Mutating a minibinder against glutathione S-transferase

The target is glutathione S-transferase: MRGWHGAAAPPGRDTSVRTLETTMAGKPKLHYFNGRGRMESIRWLLAAAGVEFEEKFIETPEDWDKLRSDGHLMFQQVPMVEIDGMKMVQTRAILNYIATKYNLYGKDIKERALIDMYTEGIADLSEMIIVLPLCPPDQKEAKIALIKERTTDRYLPVFEKVLKSHGQDYLVGNRLSKADIHLVELLYYVEEIDPSLLANFPLLKALKTRISNLPTVKKFLQPGSQRKPPIDEKSLEQAKKIFRMK

The starting minibinder is: SSSSSSSDEKIEAISDALDELEKTDPRIGIALKLFLLYFLMNYGGGGFDFSDLDFYDSDFFQDKFDYFFSDEFGYSPEDVAEFKREMRAIARSV

Predicted starting complex, target first:
């Protein structure tokens, strides 16, 4: 077994059998609606880590009833992920577990703090975008304009400056972390609104390309993968049925 | 199980009342239906009891309501107050 030398050996090279044991113990199983929502970042992170996963969709009110009654849901919550013998709830807890397990959460407490800080900022903009299809019609143009303004004037300049400040290929620690995966997911959402919003951010465009071309992420971006499409009217009607709205 | 069924019945009753409101005041009815759908899609798995009338006065519910109807999108304080009164009235009446 090759040892870690103090001066030279990069982390993660020729290490641990952890991935092999996970494969033999079964795949993570995701319990959620058949849509993006709060599960989509978990799907992106698992995929980027090269982890195959199963999904059990809540598609009917009866599916939801059954999961709540005998699914062992702590706090009666979804997303729920069956992973490593646990039934985990709370999206942030699940993401942090996956990021820790697959070495996507920094090498020390300082890098982890940066990853968390960036991830919280990414989540703030993502929330505005996720709500957009549910925006009342009389306010939709104003909300799109606000999202565009916040994107180009507040959020993207911060991350562009981070990349420029160190000149490295990733946000934190010159290695892939969940912050890069969440940022690239956000950049795809930004493009769905308006591709021109990325025009003045060459380092973010380069990051998006770099992360998108990782073999694991490239596979996840292909048609027919477990990546969920934008919400549409049919998805909204299905959600109404699940919650017994008309 | 049994505790979630009374909350689900309340959600359904509120939705029905909002459909009726939409017929007489489409602006308020549409806005509140979209808020309810937003809340359920994002927090419906959060274990909230919609049959508990104190839920509608909770900081969590009020904060999500204020977020969804923020004044940055052109809603006046009067609009938001009206929407809150109507939602509360519907939740109590059904």
């Amino acid at each position: 077994m090759r040892g870690w030398h103090g001066a030279a050996a990069p982390p993660g090279r020729d290490t641990s059998v952890r991935t092999l044991e996970t494969t033999m113990a079964g795949k993570p199983k995701l319990h959620y609606f058949n849509g993006r929502g709060r599960m989509e970042s978990i799907r992106w992170l698992l995929a980027a880590a090269g982890v195959e996963f199963e999904e059990k969709f809540i598609e009917t009110p009866e599916d939801w009833d059954k999961l709540r009654s005998d699914g062992h849901l702590m706090f009666q919550q979804v997303p729920m992920v069956e992973i490593d013998g646990m039934k985990m709830v709370q999206t942030r807890a699940i993401l942090n577990y996956i990021a820790t397990k697959y070495n996507l959460y920094g090498k020390d407490i300082k890098e982890r703090a940066l990853i968390d800080m960036y991830t919280e900022g990414i989540a703030d903009l993502s929330e505005m975008i996720i709500v957009l299809p549910l925006c009342p019609p009389d306010q939709k143009e104003a909300k799109i304009a606000l999202i565009k303004e916040r994107t180009t004037d507040r959020y993207l300049p911060v991350f562009e400056k981070v990349l420029k400040s160190h000149g490295q290929d990733y946000l934190v620690g010159n290695r892939l972390s969940k912050a890069d995966i969440h940022l690239v997911e956000l950049l795809y959402y930004v493009e769905e609104i308006d591709p021109s919003l990325l025009a003045n951010f060459p380092l973010l465009k380069a990051l998006k390309t770099r992360i998108s071309n990782l073999p694991t992420v490239k596979k996840f971006l292909q048609p027919g993968s477990q990546r969920k499409p934008p919400i549409d009217e049919k998805s909204l009607e299905q959600a109404k049925k699940i919650f017994r709205m008309k | 199980s049994s505790s979630s069924s009374s909350s689900d019945e309340k959600i359904e009753a509120i939705s029905d009342a909002l459909d009726e409101l939409e017929k007489t005041d489409p602006r308020i009815g549409i806005a509140l239906k979209l808020f309810l759908l937003y809340f359920l899609m994002n927090y419906g798995g959060g274990g909230f009891d919609f049959s508990d009338l104190d839920f509608y006065d909770s900081d969590f519910f009020q904060d999500k309501f204020d977020y969804f109807f923020s004044d940055e999108f052109g809603y006046s304080p009067e609009d938001v107050a009206e929407f809150k009164r109507e939602m509360r009235a519907i939740a109590r009446s059904v």

All structures and binding outcomes here are computational predictions, not measurements.

The first design makes two mutations in the binder, D16Y and F73G, and they seem to hurt predicted binding. In helix 1, D16 gives up a salt bridge to target K246. In helix 4, F73 rests against target Q139, A142, K143 and L146, and glycine has no side chain to fill that space. Either loss could matter. The starting sequence remains the baseline, the best design so far.

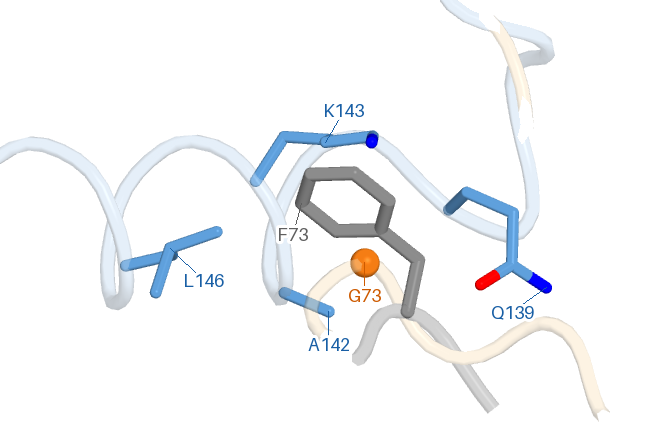
F73G, with the old side chain in gray, the new residue in orange and target Q139, A142, K143 and L146 in blue. Dashes in these pictures mark polar contacts in a single prediction; only those that persist from model to model count as bonds in the text.

For D8L with E12A, the predicted consequence for complex formation is no real difference. These helix 1 mutations remove a salt bridge to target R68 and most of the contact with target R244. They also take a negative charge away from the target's D65, which may offset the losses. Neither is kept.

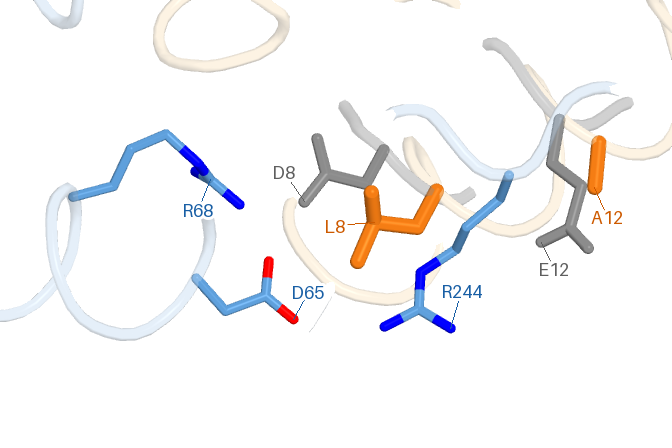
D8L and E12A beside target D65, R68 and R244.

Engineered into the baseline, E72L and F73Y greatly tighten predicted binding. Binder position 72 trades its salt bridge with target R150 for a backbone hydrogen bond to target K143. Y73 lies against target L134, C135 and P136 and hydrogen bonds to the backbone of V131, while binder R27 gains a salt bridge to target D138. Seating the ring on this nonpolar patch plausibly helps, though the two mutations cannot be separated. This design becomes the baseline.

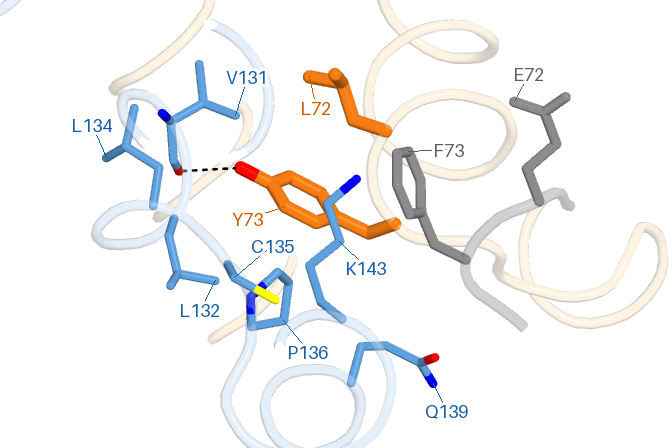
E72L and F73Y near target V131, L134, P136 and K143, with the old binder overlaid on the new pose.

The L72W and Y73F changes seem to do little to predicted binding. Tryptophan adds a hydrogen bond to target E127 and contact with V131. Phenylalanine loses the tyrosine's hydrogen bond but covers the same patch, suggesting that the ring matters more than its hydroxyl. The baseline stays.

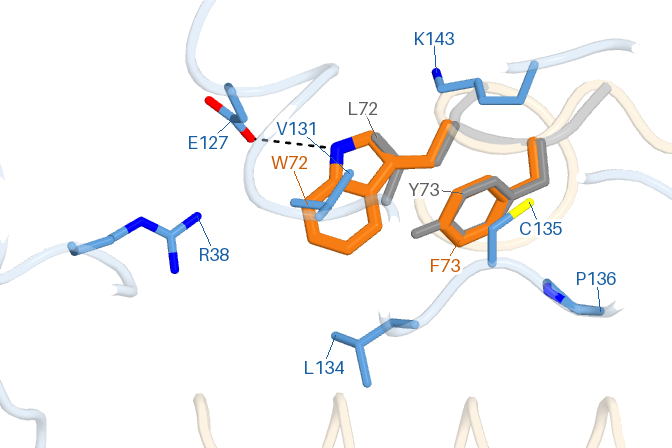
L72W and Y73F with target E127, V131, L134, P136 and K143.

A31R with N42S brings a large predicted loss in complex formation. In helix 2, the new R31 pairs with target D138, but binder R27 loses that same partner, so one salt bridge merely replaces another. Serine, perhaps too short, loses the hydrogen bonds that N42 makes to target R38 and Q77. Both mutations are dropped.

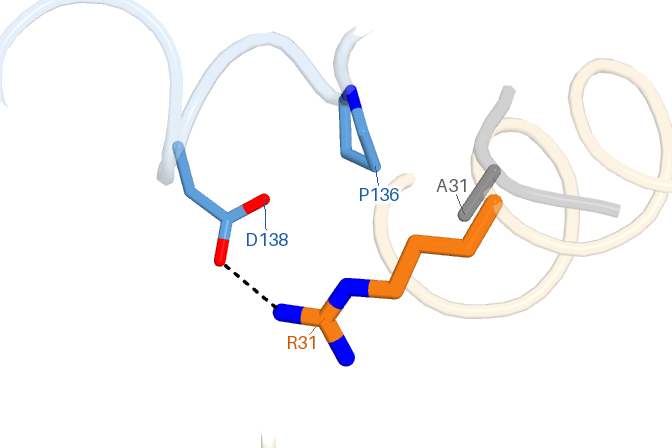
A31R beside target P136 and D138.

Introduced into the baseline, L37K and L40V sharply loosen predicted binding. These helix 2 leucines together cover target L134, A239, K240, F243 and M245. A charge in this largely nonpolar site and a smaller neighbor probably fit poorly, but the variant cannot be placed reliably on the target, so its contacts are unknown.

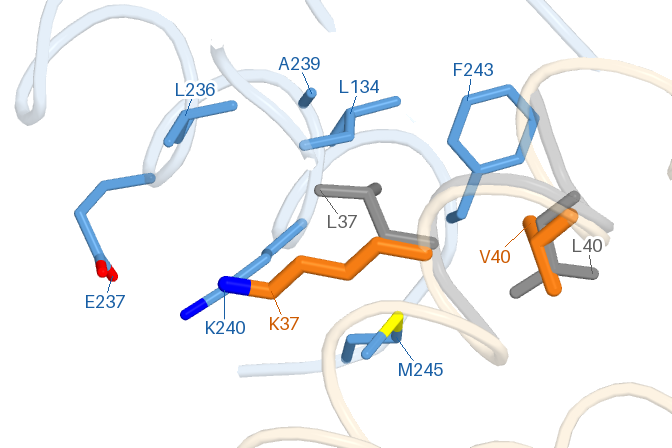
L37K and L40V, overlaid on the baseline pose, with target L134, K240, F243 and M245.

The L72Q and M87F pair appears to hurt modelled binding. Q72 keeps the backbone hydrogen bond to target K143 and touches V131, while binder position 87, in helix 5, has no consistent target contact before or after. The contacts do not explain this loss.

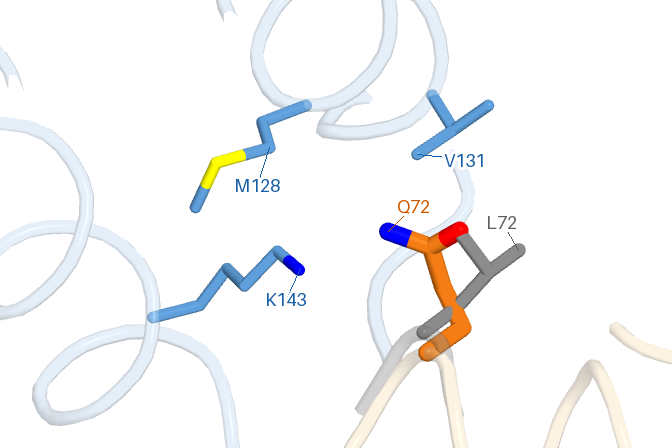
L72Q near target M128, V131 and K143.

For Y38H with Y75A, the computed consequence is a large loss in binding. In helix 2, histidine still touches target L134, as the tyrosine does. The loop residue Y75, however, lies across target P136, D138 and Q139 and hydrogen bonds to D138, and alanine keeps almost none of this. That looks the likelier cause, although the more polar histidine may contribute.

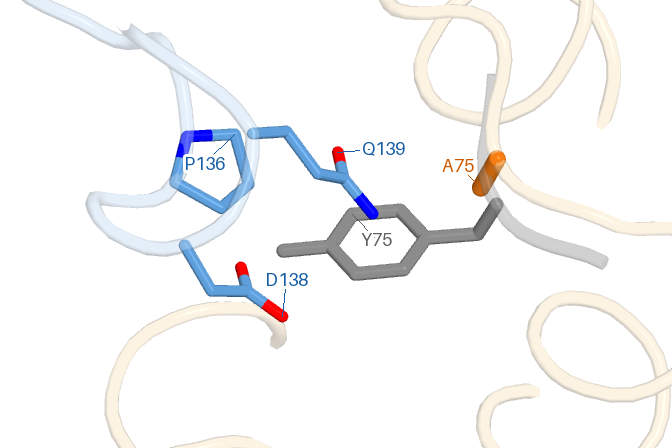
Y75A beside target P136, D138 and Q139.

Built into the baseline, N42E and Y73F tighten predicted binding. Glutamate turns a hydrogen bond with target R38 into a salt bridge and keeps the backbone hydrogen bond to target Q77. F73 holds the nonpolar patch from target V131 to P136 without a hydroxyl. Charge pairing is a tempting explanation, but the gain belongs to the two mutations together. Both enter the baseline.

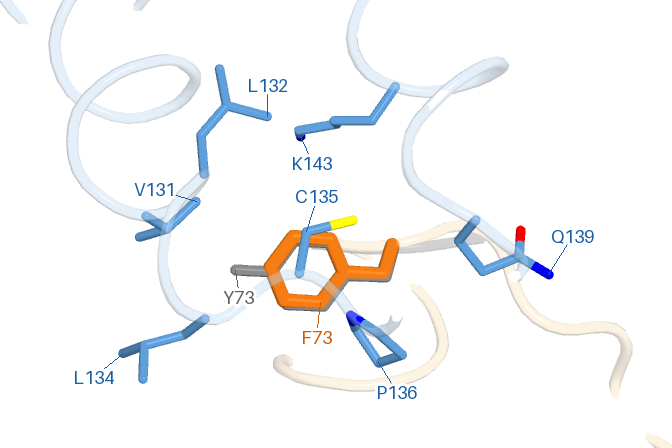
Y73F among target V131, L134, C135, P136 and K143.

The D16E and F68M changes seem to weaken predicted binding. Although glutamate keeps the charge of D16, it loses the salt bridge to target K246, which suggests that side chain length matters here. Binder position 68, in helix 4, only grazes target L134 with either residue.

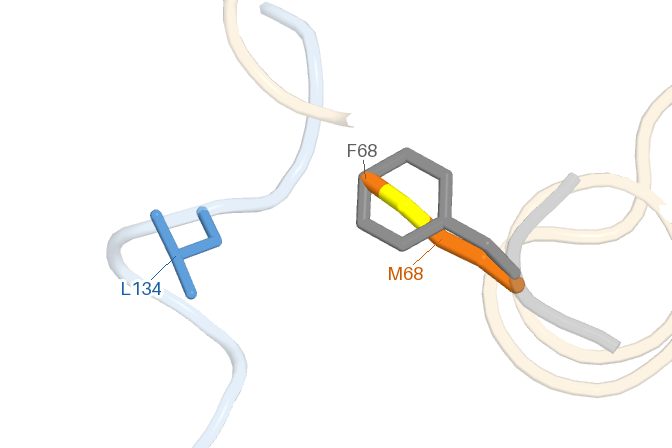
F68M next to target L134.

With D19L and F73R, the expected result for complex formation is a loss. Binder position 19, in helix 1, hardly reaches target K246 either way. R73 leaves the patch that phenylalanine covers and lies against target L146, close to the positive R150. Lost nonpolar contact and charge repulsion could both contribute.

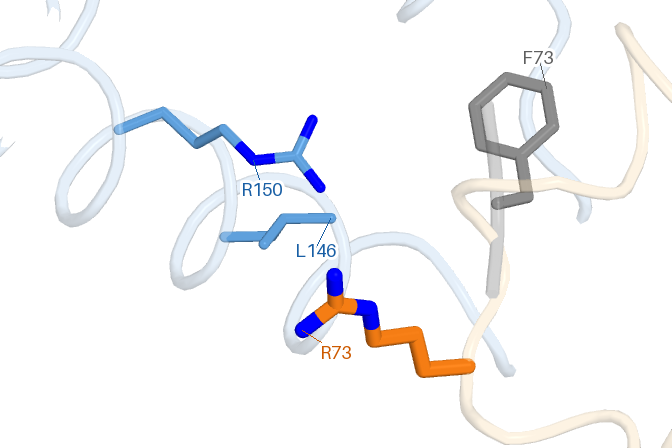
F73R near target L146 and R150, with the old binder overlaid on the new pose.

Engineered into the baseline, L37A and Y75L greatly loosen modelled binding. Alanine retains target M245 but no longer reaches L134, A239 or K240. Leucine at 75 keeps only target Q139, losing P136 and the hydrogen bond to D138. Thinning two parts of the interface at once may explain the size of the drop.

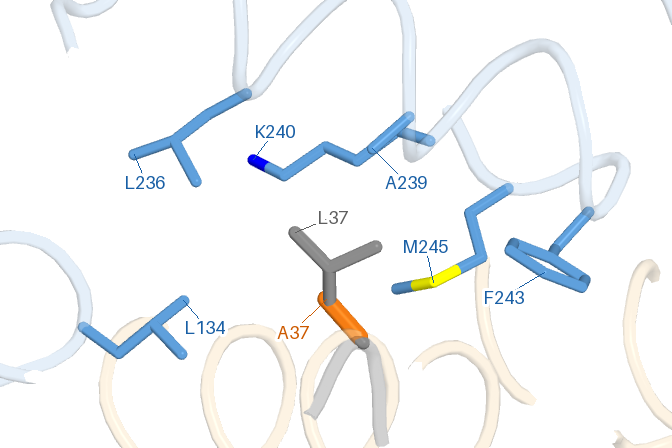
L37A with target L134, A239, K240 and M245.

The E42N and F68Y pair seems to leave predicted binding about the same. Asparagine returns the salt bridge with target R38 to a hydrogen bond, while Y68 gains a hydrogen bond to the backbone of target L134 and contact with P136. The effects may cancel, or both may be small. The baseline keeps E42 and F68.

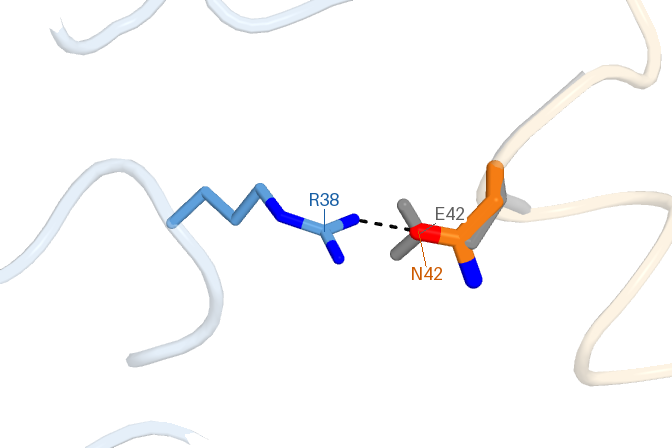
E42N beside target R38.

For L37I with Y75R, the predicted consequence is a loss in binding. Isoleucine is as large as leucine but branches earlier, and it misses target A239. R75 forms a salt bridge with target D138 but gives up P136, and binder R27 again loses its own bridge. The two arginines may be competing for one partner.

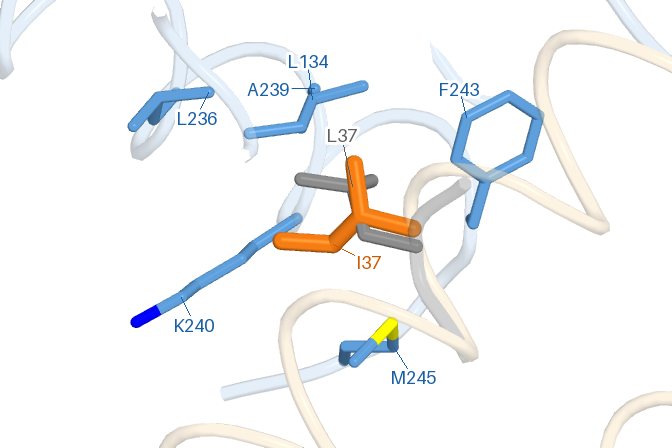
L37I among target L134, A239, K240 and M245.

Placed in the baseline, L34F and L37F loosen predicted binding. Both helix 2 rings touch more of the target, with F34 adding its C135 and P137 and F37 adding its L236 and F243, while binder A31 loses target P136. The extra bulk may disturb how the helix sits, but the contacts alone do not account for the result.

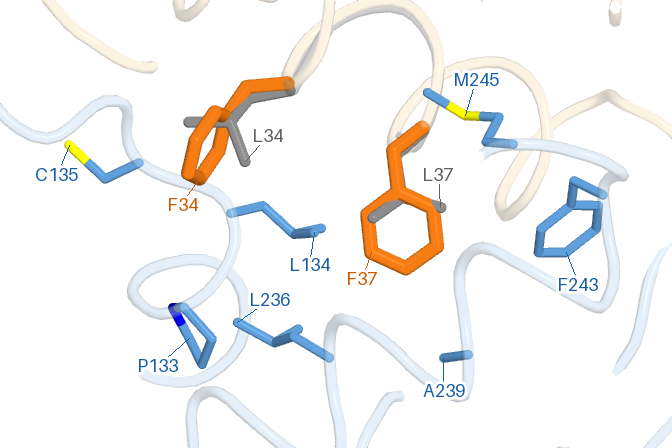
L34F and L37F with target L134, C135, L236, F243 and M245.

The E42P and Y43N changes appear to hurt computed binding. Proline touches target F33, Q77 and V78 but gives up the salt bridge to R38, which binder N43 now rests against. Binder M41 also loses target F33. Proline lacks a backbone amide hydrogen, so it may unsettle the end of helix 2 as well.

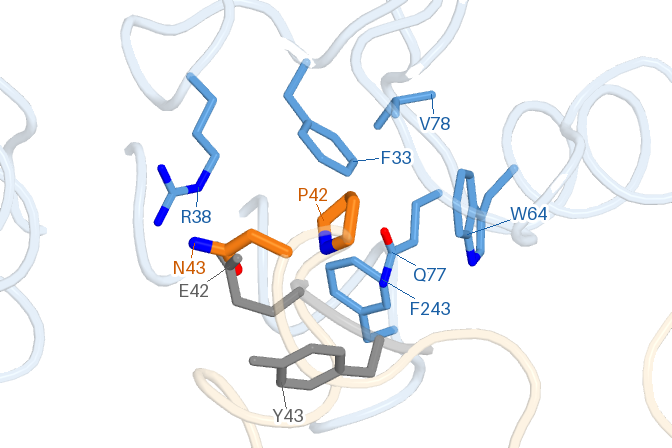
E42P and Y43N near target F33, R38, Q77 and V78.

The best design overall carries N42E and E72L, with position 73 back at its original phenylalanine, and is predicted to bind far better than the start: SSSSSSSDEKIEAISDALDELEKTDPRIGIALKLFLLYFLMEYGGGGFDFSDLDFYDSDFFQDKFDYFFSDLFGYSPEDVAEFKREMRAIARSV

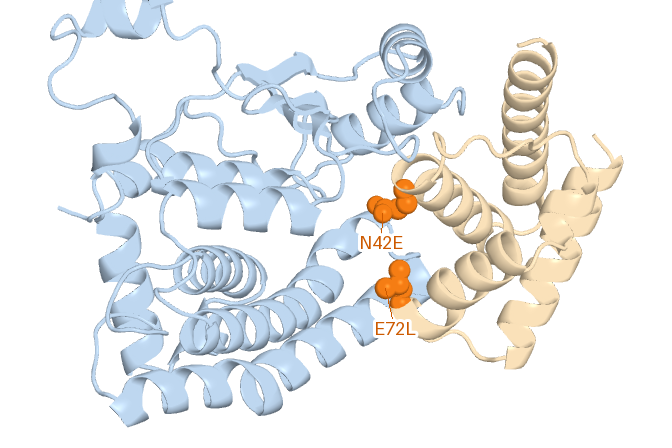
The final complex, with the target in pale blue, the binder in pale orange and the side chains changed by N42E and E72L as orange spheres.

Against this target, the predictions favor a nonpolar face on binder helix 2, where L34, L37, L40 and M41 cover target L134, P136, A239, F243 and M245. Leucine looks best at 37: designs with lysine, alanine, isoleucine or phenylalanine all fare worse, though each carries a second mutation. In helix 4, they favor leucine or tryptophan at 72 and an aromatic ring at 73, seated on the target's V131 to P136 patch. Tyrosine suits binder position 75, supplying both a ring for target P136 and a hydrogen bond for D138.

Around this core, the predictions favor aspartate at binder position 16 for target K246, and glutamate or asparagine at 42 for target R38. They argue against shrinking the main nonpolar side chains, putting positive charge at 37 or 73, enlarging 34 and 37 together, or adding an arginine to compete with binder R27 for target D138.